The target is Mediator of RNA polymerase II transcription subunit 11, from Cryptosporidium.

Target sequence: MDSSTLKESKEFMDTTQNLLISILDELRETVDIISQVDSRKHKELEGHIIRYYKNVSELSNILNSKIDNMKDNMEFNVNATVKGLMLENRLRFEAITKSDSQVKADLCISDCEIIE

Starting minibinder: MDKKVSKELKKRIDELLDLLEDAPEDEDPPYLSYFLGDLADALGDFKNDPTESSMIDLFEELSGVFAVLLAYLDDDDDDAEAAVAAYRRAARA

A model of the two together, with the target as the first chain:
Amino acid sequence: MDSSTLKESKEFMDTTQNLLISILDELRETVDIISQVDSRKHKELEGHIIRYYKNVSELSNILNSKIDNMKDNMEFNVNATVKGLMLENRLRFEAITKSDSQVKADLCISDCEIIE
Amino acid sequence: MDKKVSKELKKRIDELLDLLEDAPEDEDPPYLSYFLGDLADALGDFKNDPTESSMIDLFEELSGVFAVLLAYLDDDDDDAEAAVAAYRRAARA
Repeated sequence: MDSSTLKESKEFMDTTQNLLISILDELRETVDIISQVDSRKHKELEGHIIRYYKNVSELSNILNSKIDNMKDNMEFNVNATVKGLMLENRLRFEAITKSDSQVKADLCISDCEIIE
Repeated sequence: MDKKVSKELKKRIDELLDLLEDAPEDEDPPYLSYFLGDLADALGDFKNDPTESSMIDLFEELSGVFAVLLAYLDDDDDDAEAAVAAYRRAARA
């Protein structure tokens, strides 16, 4: 029974690192295709992006499971942190790709207190 | 428990960091450079000091890069729609 905890820790590290390798491989392929600006590779690009996200989502599942097993009672919920980062990155992305007024309207909807 | 990044993972990190550093500053696809610098920092930190904290920081940057990558997905693609839906579920949870 006690060796199963050590085995689980080794499995966590092995699984996490293999998953990170896959994530980085998909991201590198994505960056390579984007840098080439070759529209013929659009379906290949989408495949890499989708697999990238699927792997990142699996990493999220693994990390959430690990945090539940920690006893440190972290001050913030990992899911709340992920939500905050995803919203912030969406707003950064929209500020870059769309007009600033569109992003500000979305922020005002989310947080009406800031309008003043 | 050895908190060491495997040789294979270190190699992948180094290869990606080299790719990011070689990208011309003025010829970036718009927006990619805004997110990849922070990712490069998190990758280096995790490679040099792999802890649960640095792994969570790396995950945060990996999640943020996906938001940039959404601009490259076709809106009408069923696989892209599923990825966007999964992204939004993670944001709600």

All structures and outcomes here are computed predictions, untested by experiment.

## S6A, L19R and A93S

Binder Ser6 hydrogen-bonds to target Gln17, Leu19 rests against target Arg28 and Val31, and Ala93 makes no lasting contact. What do the substitutions S6A, L19R and A93S do?

Predicted binding is weaker, so the starting design remains the reference, the best so far. The binder shifts, and its Arg19 forms a salt bridge with target Asp32. That may not repay the lost leucine packing and serine hydrogen bonds.

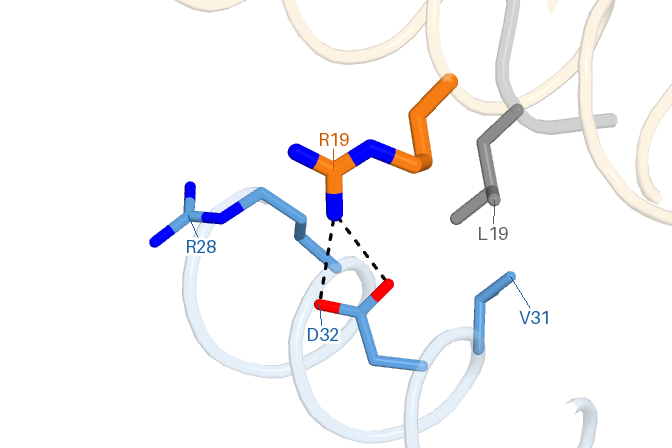
L19R beside target Arg28, Val31 and Asp32, with the old side chain gray, the new one orange and target residues blue. Throughout, dashed lines are the polar contacts of just the one model drawn; the text follows the consensus of the predictions, so the two can differ.

## L43I

Binder Leu43 touches target Leu24. Does moving its side-chain branch through L43I matter?

This variant ranks higher and becomes the reference. In a shifted pose, Ile43 meets target Leu20 as well as Leu24, and binder Phe46 gains target Phe12 and Thr16, suggesting a closer hydrophobic fit.

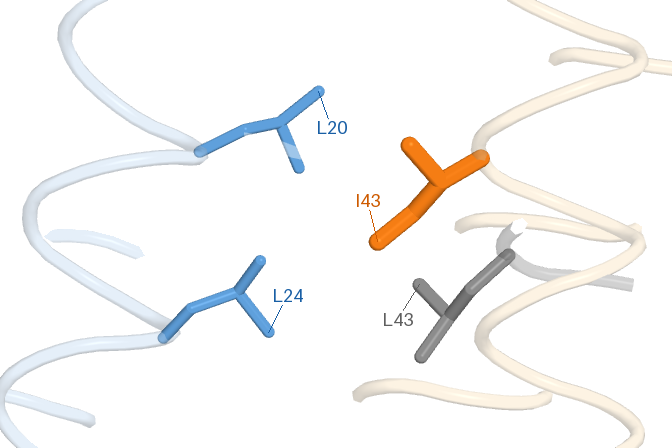
L43I with target Leu20 and Leu24, the old binder overlaid on the new pose.

## L19E, I43F and Y72W

Binder Leu19 now touches target Val31 and Asp32, Ile43 meets target Leu20 and Leu24, and Tyr72 meets target Ile34. How do L19E, I43F and Y72W fare?

The variant ranks far lower and cannot be placed reliably on the target. Crowding by the larger rings or repulsion from target Asp32 could contribute.

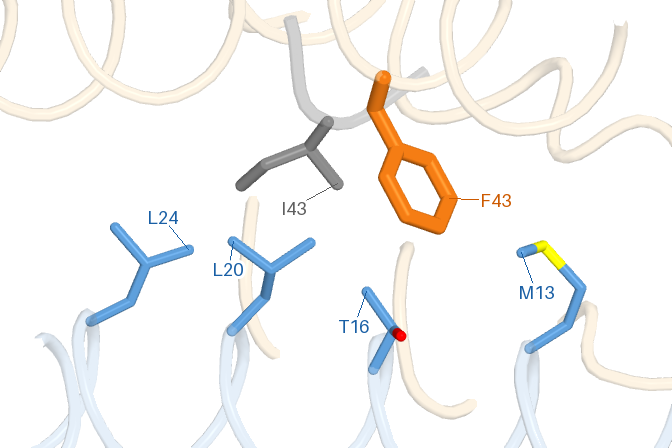
I43F with target Met13, Thr16, Leu20 and Leu24.

## S6T and R12Y

Binder Ser6 grazes target Gln17, while Arg12 lies along target Ile21 and Leu24 and pairs with Asp25. What follows from S6T and R12Y?

Predicted binding is much weaker, and the pose is uncertain. Losing the salt bridge is a plausible cause, though neither substitution is tested alone.

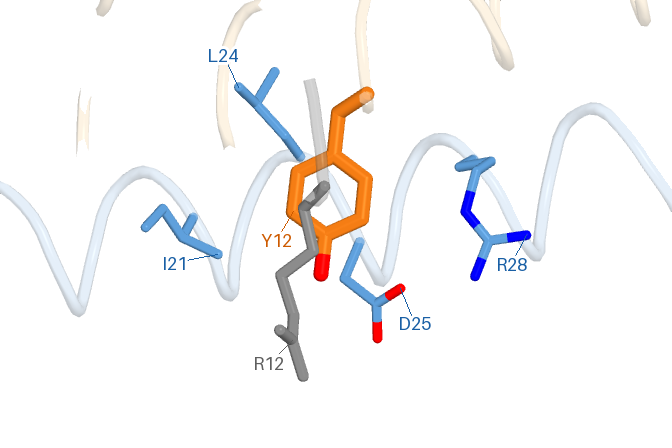
R12Y with target Ile21, Leu24, Asp25 and Arg28.

## D2N, L19I and A23I

Binder Asp2 and Ala23 lack stable contacts, and Leu19 sits against target Val31 and Asp32. What happens with D2N, L19I and A23I?

Predicted binding is stronger, and all three carry forward. Ile19 contacts target Arg28 and Val31, Ile23 also reaches Val31, and Asn2 brushes target Lys10 and Asp14. Binder Glu52 gains a salt bridge to target Lys71. Better hydrophobic cover of Val31 may help, but the credit cannot be divided.

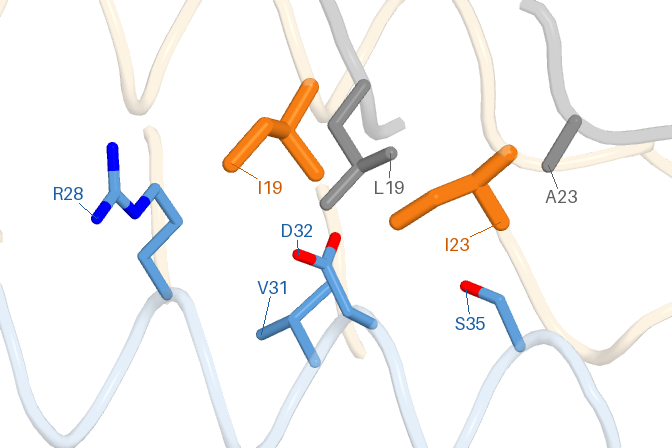
L19I and A23I with target Arg28, Val31, Asp32 and Ser35.

## M1I, K47S and F66V

Binder Phe66 nestles among target Ile49, Tyr52, Tyr53, Asn89 and Phe93. Lys47 skims target Met13 and Gln17, and Met1 has no regular partner. Where do M1I, K47S and F66V leave the design?

It ranks lower. Binder Ile1 and Ser47 make only glancing contacts. Val66 gains target Val56 but loses Ile49 and Phe93, so it probably underfills the ring's space.

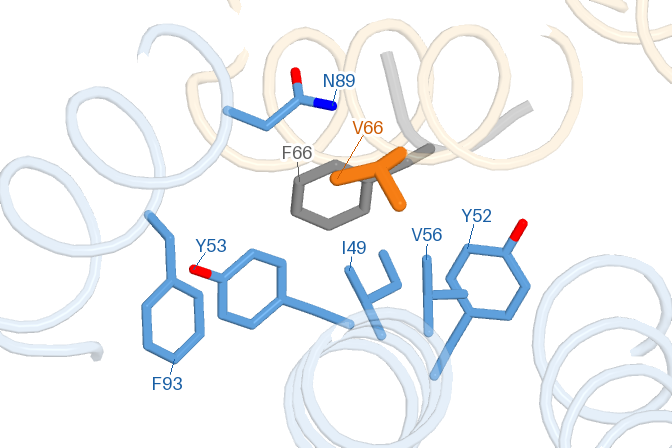
F66V with target Ile49, Tyr52, Tyr53, Val56, Asn89 and Phe93.

## L9Q

What does L9Q do, given that binder Leu9 contacts target Gln17, Leu20 and Ile21?

It weakens predicted binding. The pose moves, and Gln9 keeps only target Ile21. A polar amide seems poorly suited to this largely hydrophobic patch.

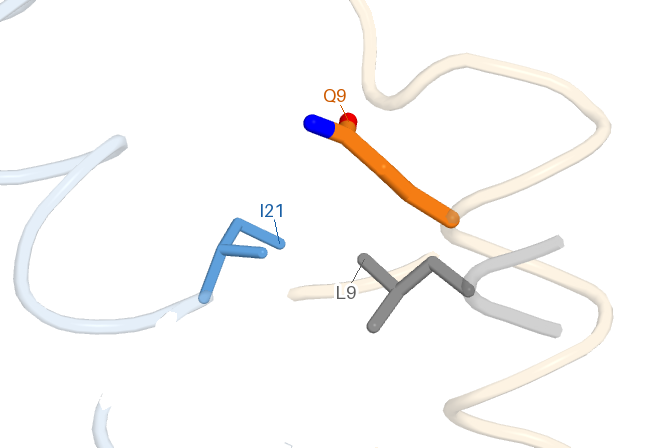
L9Q with target Ile21, the old binder overlaid on the new pose.

## L16V and L69W

Binder Leu16 and Leu69 share target Leu27, and Leu69 also meets target Thr30, Ile49 and Tyr52. What comes of L16V and L69W?

The variant ranks far lower, with no dependable pose. Tryptophan may be too bulky for this enclosed site, although the shorter valine could also cost packing.

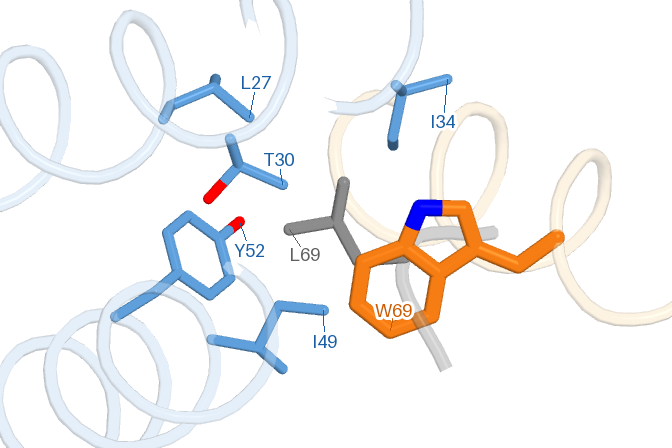
L69W overlaid on the earlier pose, with target Leu27, Thr30, Ile34, Ile49 and Tyr52.

## N2D, I19A and Y87F

Binder Asn2 brushes target Lys10 and Asp14, Ile19 contacts target Arg28 and Val31, and Tyr87 has no stable contact. Do N2D, I19A and Y87F change the ranking?

It is about level, and the reference stays. Asp2 lies near like-charged target Asp14, and Ala19 retains only faint contacts. Phe87 reaches target Leu85 and Asn89, perhaps offsetting those costs.

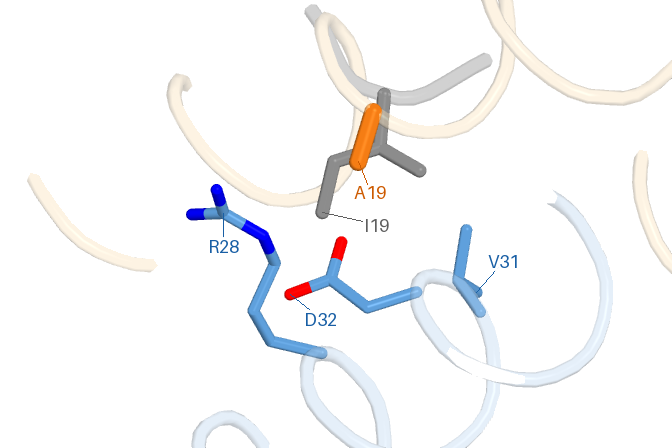
I19A with target Arg28, Val31 and Asp32.

## E52I

Binder Glu52 leans on target Ile67 and pairs with Lys71. How does the hydrophobic substitution E52I fare?

Predicted binding is far weaker. Ile52 touches target Met70 instead, and binder Met55 loses target Phe12. The missing salt bridge is the likeliest explanation.

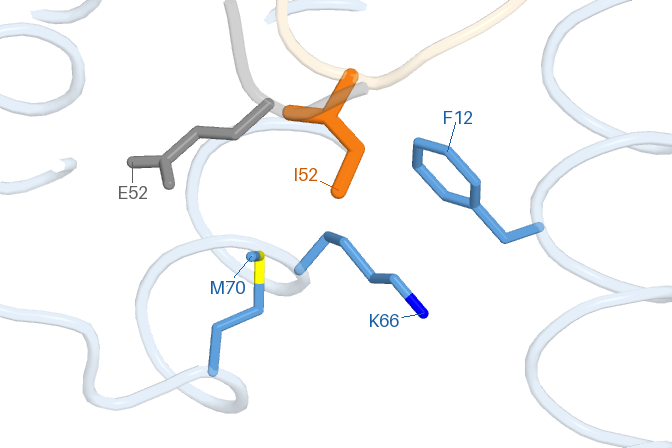
E52I with target Phe12, Lys66 and Met70, the old binder overlaid on the new pose.

## F66Y

Binder Phe66 fills the site lined by target Ile49, Tyr52, Tyr53, Asn89 and Phe93. What if F66Y adds a hydroxyl?

The rank hardly moves, and phenylalanine stays. Tyr66 loses target Phe93, keeps the other partners and hydrogen-bonds to the backbone of Asn89, apparently an even trade.

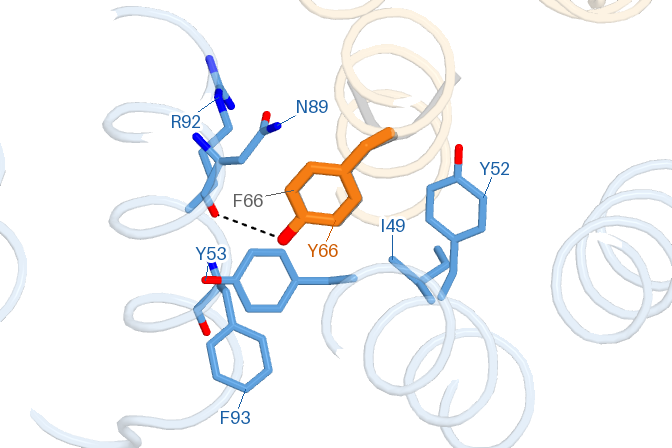
F66Y with target Ile49, Tyr52, Tyr53, Asn89, Arg92 and Phe93.

## E15D

Binder Glu15 forms a salt bridge with target Arg28. Does shortening it through E15D matter?

Predicted binding is essentially unchanged, and the reference is kept. Asp15 scarcely reaches target Arg28, which suggests that this bridge contributes little.

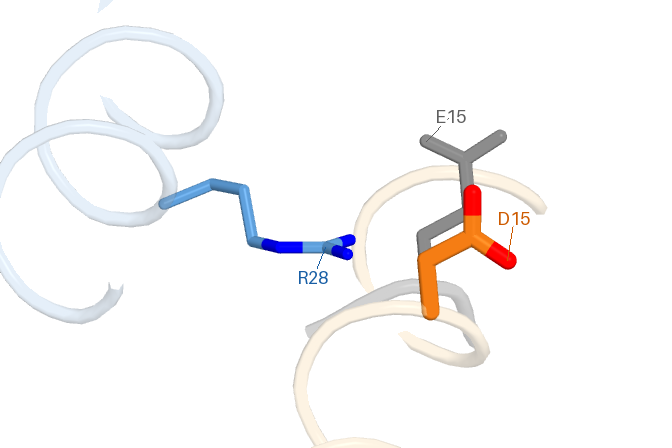
E15D with target Arg28.

## F46I and L73K

Binder Phe46 contacts target Phe12, Met13, Thr16, Leu20 and Leu63, while Leu73 contacts target His42, Leu45, Glu46, Ile49 and Ile96. What do F46I and L73K bring?

They bring much weaker predicted binding. Ile46 holds no lasting contact, Lys73 keeps only target Ile96, and binder Glu52 loses its salt bridge. Both hydrophobic clusters appear disrupted, and either could account for the drop.

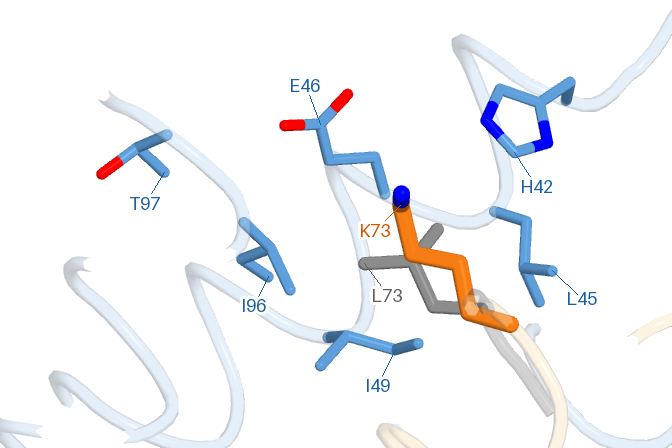
L73K with target His42, Leu45, Glu46, Ile49, Ile96 and Thr97.

## S6T, L36A and D74H

Binder Ser6 grazes target Gln17, Leu36 touches target Leu27, and Asp74 has no regular partner. How do S6T, L36A and D74H compare?

The variant roughly ties with the reference and is not kept. Thr6 hydrogen-bonds to target Gln17, while binder Ala36 and His74 lack stable contacts. The leucine may be dispensable, or the new bond may compensate. Tolerance of S6T here also points toward R12Y as the cause of that earlier pair's drop.

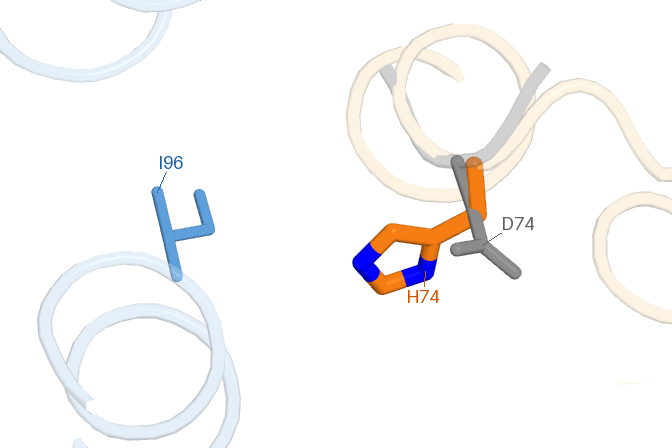
D74H with target Ile96.

## I19Q, I43W and V65I

Binder Ile19 meets target Arg28 and Val31, Ile43 meets target Leu20 and Leu24, and Val65 meets target Leu27 and Tyr52. What results from I19Q, I43W and V65I?

The design ranks far lower. Gln19 retains target Val31, but the binder shifts, and its Trp43 and Ile65 make no consistent contact. Added bulk may keep the helices from seating properly.

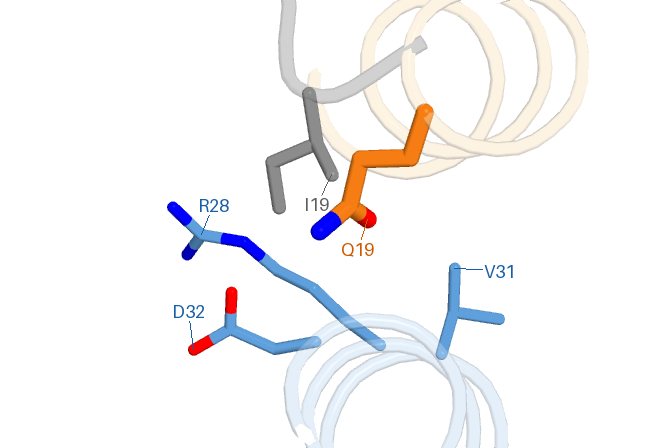
I19Q with target Arg28, Val31 and Asp32.

## L16I and F59Q

Binder Leu16 touches target Leu27, and Phe59 lies against target Val56, Ser60, Val82, Leu85 and Met86. What is the effect of L16I and F59Q?

Predicted binding is stronger, making this the new reference. Ile16 spans target Leu27, Arg28 and Val31. Gln59 hydrogen-bonds to target Ser60 and Asn64 while touching Leu63 and Val82. The gain could come from broader packing, from satisfying those polar groups, or from both.

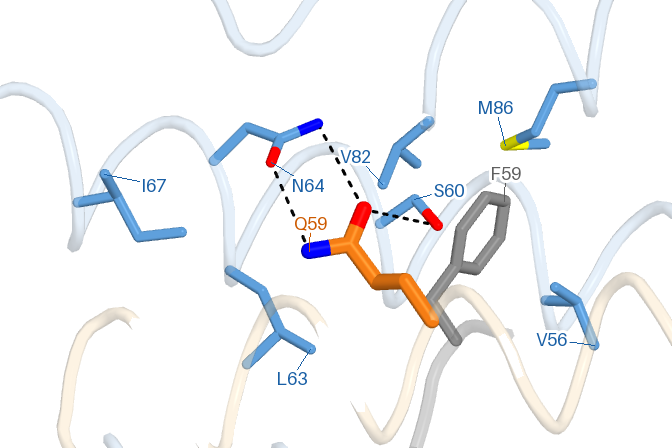
F59Q with target Val56, Ser60, Leu63, Asn64, Ile67, Val82 and Met86.

## E15R, L58F and Y72H

Binder Glu15 pairs with target Arg28, Leu58 touches target Leu20, and Tyr72 meets target Ile34 and Leu45. How do E15R, L58F and Y72H fare?

The variant ranks lower. Phe58 adds target Leu59 and Leu63, but His72 loses target Leu45 and binder Phe46 loses target Leu20. Arg15 sits against like-charged target Arg28. These costs may outweigh the added packing.

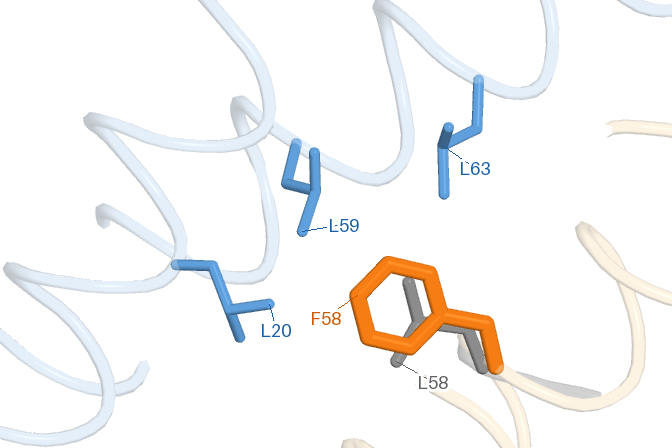
L58F with target Leu20, Leu59 and Leu63.

## What does this target want from a binder?

The best design carries D2N, L16I, L19I, A23I, L43I and F59Q. It ranks far higher than the start, with a confidently predicted interface.

Final sequence: MNKKVSKELKKRIDEILDILEDIPEDEDPPYLSYFLGDLADAIGDFKNDPTESSMIDLQEELSGVFAVLLAYLDDDDDDAEAAVAAYRRAARA

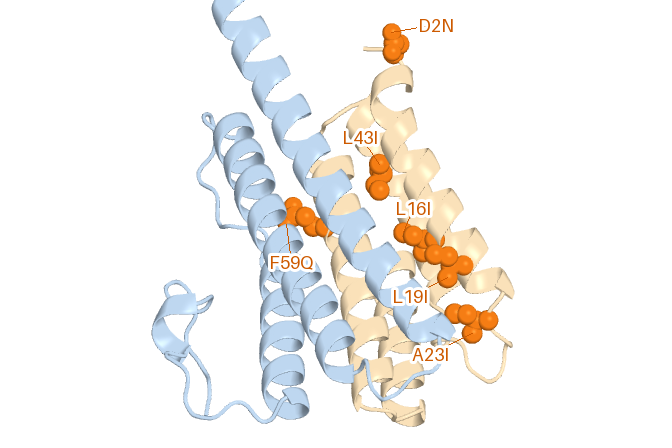
The final complex, with the target pale blue, the binder pale orange and side chains that differ from the start as orange spheres.

The predictions favor a closely fitted hydrophobic face. Binder Leu9 and Ile43 cover the patch around target Leu20, Phe46 reaches target Phe12 and Met13, and Ile16 and Ile19 gather around target Val31. Binder position 66 suits an aromatic ring, either phenylalanine or tyrosine, with medium aliphatic side chains at 65, 69 and 73.

They also favor selected polar partners: binder Glu52 for target Lys71, probably Arg12 for target Asp25, and possibly Gln59 for target Ser60 and Asn64. The bridge from binder Glu15 seems less important.

Single substitutions argue against glutamine at binder position 9 and isoleucine at 52. Less certainly, combined substitutions argue against large rings at 43 or 69, smaller side chains at 46 or 66, and charges at 19 or 73.